The target was a very short patch repair endonuclease from Alphaproteobacteria, a member of an enzyme family that nicks DNA at T:G mismatches. The site lay mainly on its C-terminal helices and the neighbouring strand and loops.

Target sequence: MRSCRSELMSRVRSKDTKIEIAVRKLAHRLGYRFRTNVAKLPGKPDVVFPRFNTALFVHGCFWHGHSCEKGRLPKTNASFWAEKIETTKIRDRRNARELEDLGWRVFELWECQLKDEAQTIDFLKTILRR

The starting binder was an antibody Fv: VH: QVQLQESGPGLVKPSETLSLTCTVSGFSVFHSFLHWVRQAPGKGLEWLGVIYVHTYQNYNTPFTSRLTISVDTSKNQFSLKLSSVTAADTAVYYCARREDLALAHWGQGTLVTVSS VL: EIVLTQSPDFQSVTPKEKVTITCRASQSVENYLHWYQQKPDQSPKLLIKHTSTLLSGIPSRFSGSGSGTDFTLTINSLEAEDAATYYCQQSDSDLYTFGQGTKLEIK

This is the structural model for those sequences.
Amino acid sequence: MRSCRSELMSRVRSKDTKIEIAVRKLAHRLGYRFRTNVAKLPGKPDVVFPRFNTALFVHGCFWHGHSCEKGRLPKTNASFWAEKIETTKIRDRRNARELEDLGWRVFELWECQLKDEAQTIDFLKTILRR
Amino acid sequence: QVQLQESGPGLVKPSETLSLTCTVSGFSVFHSFLHWVRQAPGKGLEWLGVIYVHTYQNYNTPFTSRLTISVDTSKNQFSLKLSSVTAADTAVYYCARREDLALAHWGQGTLVTVSS
Amino acid sequence: EIVLTQSPDFQSVTPKEKVTITCRASQSVENYLHWYQQKPDQSPKLLIKHTSTLLSGIPSRFSGSGSGTDFTLTINSLEAEDAATYYCQQSDSDLYTFGQGTKLEIK
């Protein structure tokens, strides 16, 4: 039994949920109104700011294949993980394109970037301006 | 301790591309808003652009067709390329790290002279 | 583009005097106005962020005030080491702009 694959995928999903919540808490603390679970938006962005016509994706570095340290593939079953992650990257690019075609501004924020709260706040202030 | 250092050729011929690198320590280029600013001799400060790698970038309007800011996360460096330079591009070039929307950390600057 | 106009362009001042430098923005920048000091042959140094917040290590004789379009940098008792050029800069727009600078010299 390869329980490591199932266990790893479960941990990745749990961590992605935590980083999404962290970004929403920051947005709320700064006074920005947002929506989650907006039906019919391609890719179901993690945070939607309708006032700014802006969709924000919060990506876990492993699952979305970021080039940082946390995005490195496990040594065990590397070709399996590379294929899974490439499929996710293709979907991410398609969803962003579809949103842009609908007239949305699309931004991605990465898990490793969240380590610096001050810079994350700077990012939110930067993209949420009229 | 946060540090930034510019490097690159001090002399560039007209019509060529000016290329500078900023090497940083005490923080990751991947986790920071990174800026380029220049100053012509005897003149004021001119903001060139900003990058937040893979997430956001913006360039000052006069430079949008000539300027590229890029990041090499493996070397903890970011770079400036300015194409089709003229004598008007002679300046001291600074790299800087943003903190709380202000330019809190600066390199020491490097003079680039555009001359034939 | 948000234009910042500083006044004066140049001022010769006596030690111990109070110095006031103004910065006027072409449109409201709220409190997103920052001040830098640049000594000859040195890089700029952030003194004050967000109109009035002094950076750690900056002497208390420096202060900032204002809002919207009109801002002031004040040096309450000028010291010889304060001879420099001072710049305001706005971050209300992500197209950052600087004022033209104010050069202070010691008489």

All structures and changes in binding came from computational prediction, and none was measured in the lab. Binder residues are marked HC (heavy chain) or LC (light chain) and numbered sequentially along each chain; unmarked residues belong to the target.

Step 1 tried HC T55Y/Y56H. HC T55 had hydrogen-bonded to Q113 and the E108 backbone and touched F123, while HC Y56 lay against F107 and T126. The pair weakened predicted binding. No reliable pose emerged, but tyrosine may have been too long to replace threonine's close-range hydrogen bonds.

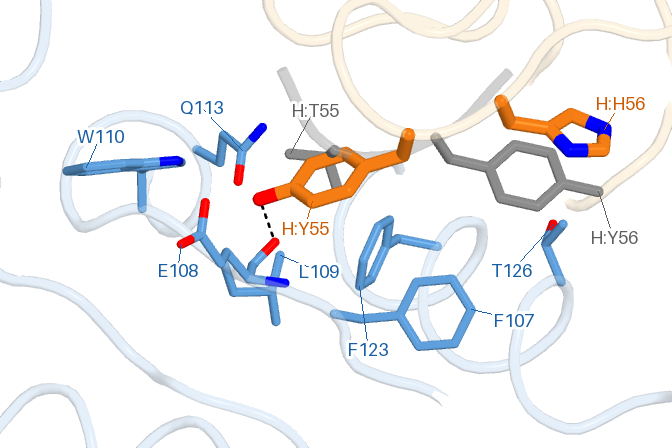
HC T55Y/Y56H near F107, E108, Q113 and T126, with old side chains gray, new ones orange and target residues blue. Each close-up shows one of several predicted models, with close polar atoms joined by dashes; the text counts only contacts that most of the models share.

Step 2 made HC F30Y, adding a hydroxyl to a ring that rested on H66, C68 and C112. Predicted affinity decreased relative to the running best, still the starting design. The hydroxyl was perhaps hard to accommodate, though the model gave no dependable structure to check.

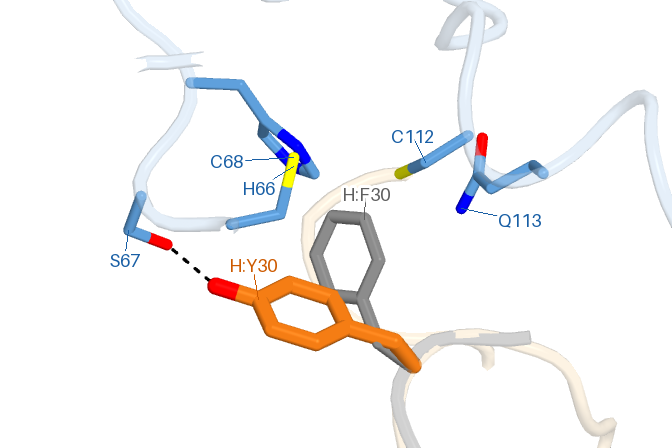
HC F30Y beside H66, C68 and C112.

Step 3 combined HC Y52W/R98Y/D100F with LC Y32H. HC Y52 had touched Q113 and F123, HC R98 formed a salt bridge with D122, HC D100 made a backbone hydrogen bond to D122, and LC Y32 had no stable contact. The variant was predicted to perform far worse than the running best. Its pose was uncertain; added bulk and removal of the arginine's charge were plausible causes.

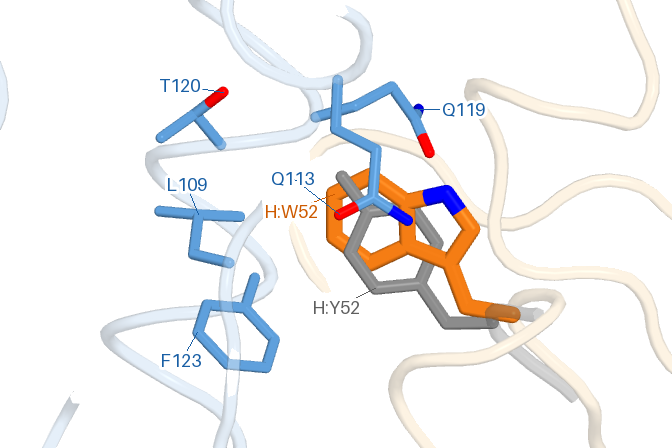
HC Y52W among L109, Q113 and F123.

Step 4 made HC H31T, replacing a histidine that touched Q113 and hydrogen-bonded to the C112 backbone. With it applied, modelled binding was enhanced, and this became the running best. Threonine only grazed the target, while LC D92 gained a salt bridge with R130. The smaller residue may have let the antibody settle differently.

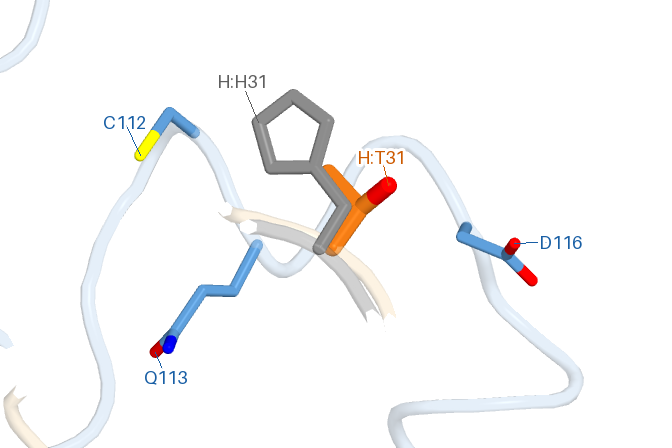
HC H31T near C112, Q113 and D116.

Step 5 paired HC D100H with LC Y32D. HC D100 had its backbone bond to D122, and LC Y32 by now leaned on and hydrogen-bonded to R129. Introducing both increased predicted affinity, and they were kept. Histidine retained the backbone bond, while LC D32 found no stable partner. Removing a negative charge near D122 might have helped, but the contacts did not clearly explain the gain.

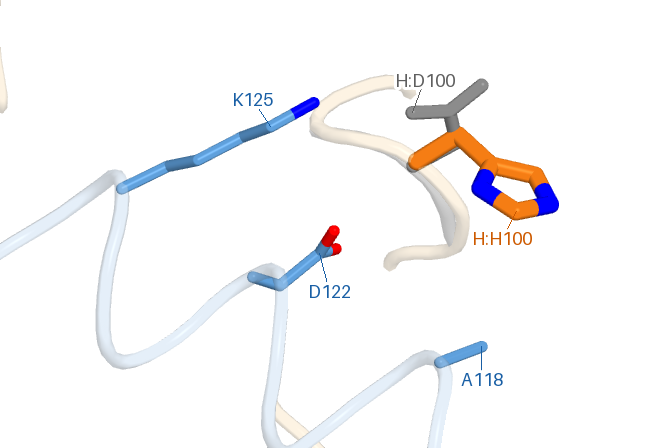
HC D100H near D122 and K125.

Step 6 tried HC T31L/Y52N. HC T31 had skimmed the surface around Q113, whereas HC Y52 sat against L109, Q113 and F123. The pair was expected to make the binder far less potent. No trustworthy pose resulted, but removing the ring from that largely nonpolar patch was a likely cost.

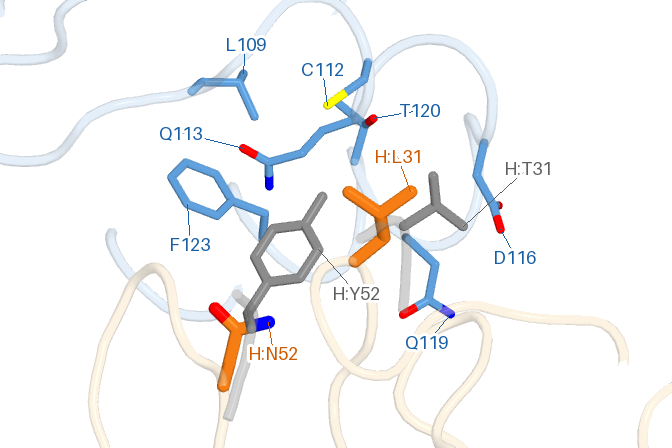
HC T31L/Y52N with L109, Q113, D116 and F123.

Step 7 made HC F33L/R98Q. HC F33 had contacted D122 and F123; HC R98, now without its salt bridge, touched D122 and hydrogen-bonded to T126. The mutations improved predicted binding and were carried forward. Leucine preserved the ring's contacts, and glutamine hydrogen-bonded to both D122 and T126. An amide, able to donate and accept hydrogen bonds, probably suited this helix face, though neither mutation was tested alone.

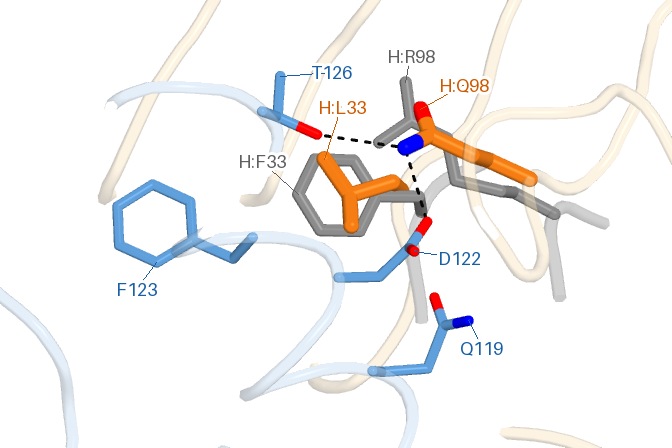
HC F33L/R98Q against Q119, D122, F123 and T126.

Step 8 combined HC S32Y/H54Y/L101E with LC S28W. HC S32 and LC S28 had brushed Q119 and R130 respectively, HC H54 hydrogen-bonded to H66, and HC L101 lay along K125. Computed affinity fell far below the running best. HC E101 gained a salt bridge with R129, but the H66 hydrogen bond disappeared, and HC F30 and HC T31 lost packing. HC Y32, now against Q119, may have displaced its loop.

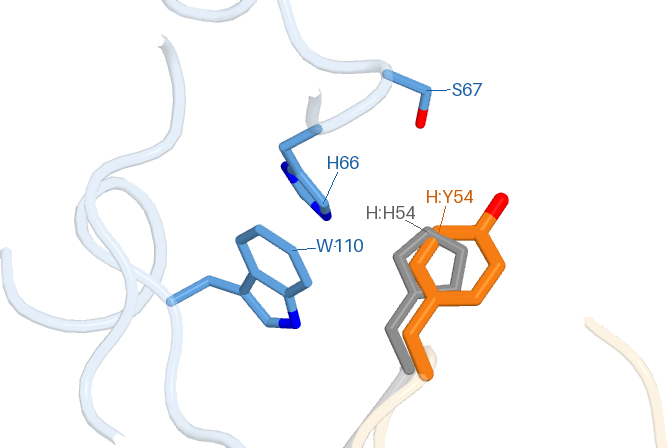
HC H54Y near H66, S67 and W110.

Step 9 tried HC F30D/S32N/L33I/Y56F. HC F30 had covered H66, C68 and C112, HC S32 grazed Q119, and HC L33 and HC Y56 both met F123. The variant performed far worse in the prediction. HC I33 and HC F56 kept their predecessors' contacts and HC N32 pressed on Q119, but HC D30 made only a backbone bond to Q113, and HC R97 lost its salt bridge with D116. That loss, or placing a charge where the ring had been, may have been responsible.

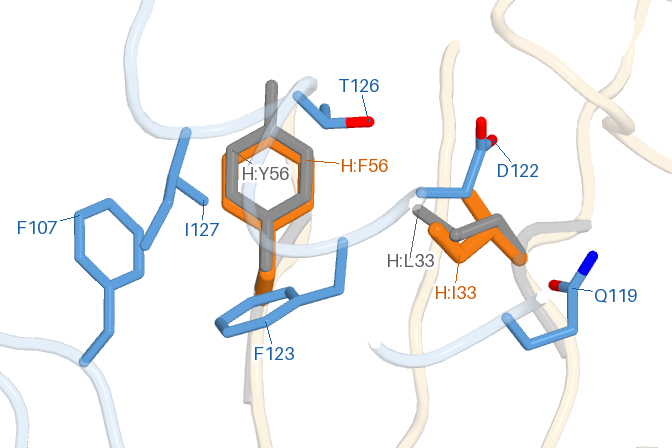
HC L33I/Y56F with F107, D122, F123 and I127.

Step 10 combined HC F30G/H54P/H100D with LC D94S. HC F30 and HC H54 had both contacted H66, HC H100 made the backbone bond to D122, and LC D94 lacked a steady partner. With these applied, predicted binding was enhanced, giving a new running best. HC G30 made a backbone bond to Q113, HC P54 rested on W110, and LC S94 hydrogen-bonded to the R130 backbone. The restored HC D100 formed a salt bridge with K125, perhaps offsetting repulsion from D122. Contact with H66 thus appeared dispensable in this combination.

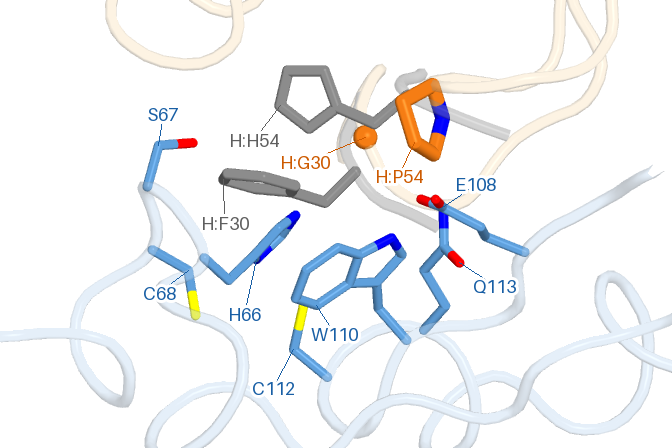
HC F30G/H54P among H66, W110, C112 and Q113.

Step 11 made HC S32T/L101I, where serine had grazed Q119 and leucine touched K125. Introducing the pair decreased predicted affinity. Isoleucine kept leucine's contacts and threonine hydrogen-bonded to Q119, but HC L33 lost its backbone bond to Q119 and HC R97 its bridge to D116. The new bond apparently came at the expense of existing ones.

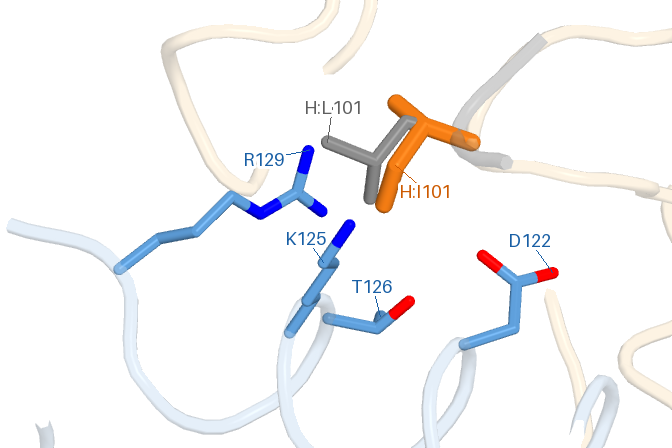
HC L101I beside D122, K125 and R129.

Step 12 tried HC G30S/L101W, at residues with backbone bonds to Q113 and D122 respectively. The model suggested a far less potent binder. Both bonds survived, and tryptophan spread across D122, K125 and R129, but HC L33 and HC Q98 lost their hold on T126. The large ring may have pushed its neighbours off the helix.

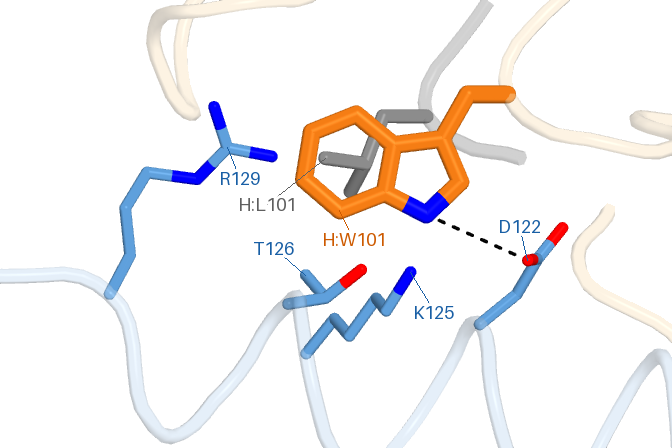
HC L101W with D122, K125, T126 and R129.

Step 13 made HC Y52F, removing the hydroxyl from the ring against L109, Q113 and F123. This had essentially no effect on predicted binding, and tyrosine stayed. Phenylalanine kept the same packing, although LC S28 and LC D92 lost bonds to R130. The ring seemed to matter more than its hydroxyl.

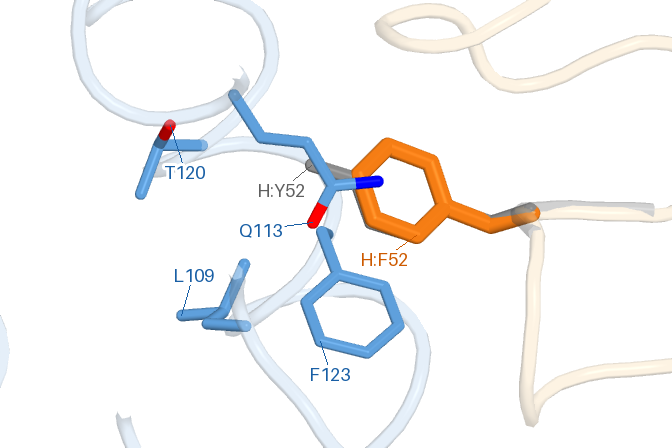
HC Y52F against L109, Q113 and F123.

Step 14 combined HC G30F/S32N/V53G with LC S94L. HC G30 and HC V53 had backbone bonds to Q113, HC S32 brushed Q119, and LC S94 bonded to R130. Predicted affinity decreased relative to the running best. HC F30 reached H66 and C112, HC N32 met Q119 and LC L94 touched T126, but HC G53 lost its Q113 bond and HC P54 left W110. Glycine may have loosened that loop.

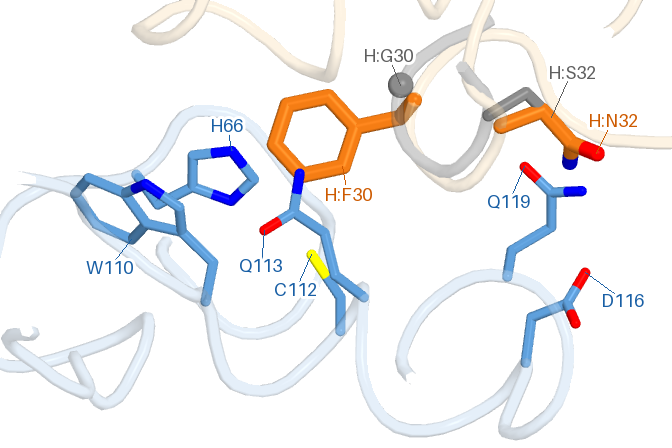
HC G30F/S32N near H66, C112, Q113 and Q119.

Step 15 combined HC T31K/L33T/E99H with LC S94W. HC T31 had touched Q113, HC L33 lay against D122, F123 and T126, HC E99 skimmed Q119 and D122, and LC S94 bonded to R130. The variant was computed to perform far worse. All the new residues made only glancing contact, and LC D32 lost a salt bridge it had acquired with R129. Short, polar threonine probably could not replace leucine's packing.

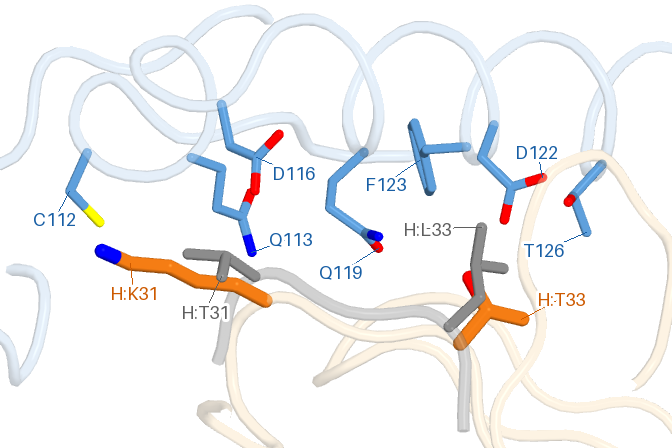
HC T31K/L33T with Q113, Q119, D122 and F123.

The best design came from step 10 and was predicted to bind far better than the start. It carried HC F30G/H31T/F33L/H54P/R98Q and LC Y32D/D94S.

Final sequence: VH: QVQLQESGPGLVKPSETLSLTCTVSGFSVGTSLLHWVRQAPGKGLEWLGVIYVPTYQNYNTPFTSRLTISVDTSKNQFSLKLSSVTAADTAVYYCARQEDLALAHWGQGTLVTVSS VL: EIVLTQSPDFQSVTPKEKVTITCRASQSVENDLHWYQQKPDQSPKLLIKHTSTLLSGIPSRFSGSGSGTDFTLTINSLEAEDAATYYCQQSDSSLYTFGQGTKLEIK

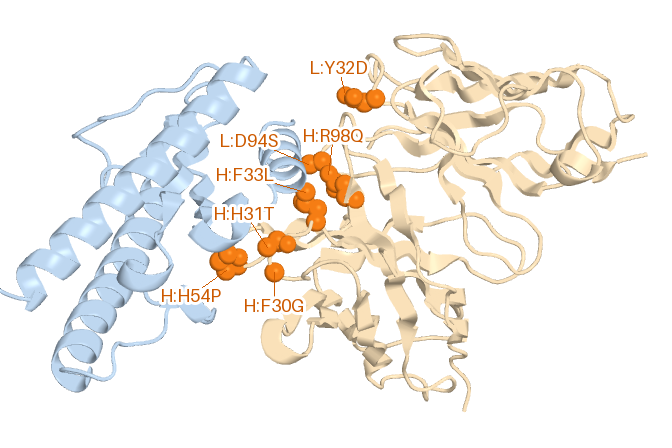
The final complex, with the target pale blue, the binder pale orange and side chains differing from the start as orange spheres.

Overall, the predictions favored nonpolar cover for the patch around F107, L109, W110 and F123: leucine at HC 33, tyrosine or phenylalanine at HC 52, proline at HC 54 and an aromatic ring at HC 56. Around it they favored polar partners: HC T55 for the E108 backbone, HC R97 for D116, HC Q98 for D122 and T126, and LC S94 for the R130 backbone. Aspartates at HC 100, LC 32 and LC 92 complemented K125, R129 and R130.

They also favored small residues at HC 30 to 32 and leucine at HC 101, preserving the backbone bonds to Q113, Q119 and D122. The changes to avoid were enlarging HC S32, removing the HC 52 ring, and adding bulk that traded established contacts for new ones. Among the gains, only HC H31T was isolated; most other preferences were inferred from mutations made together.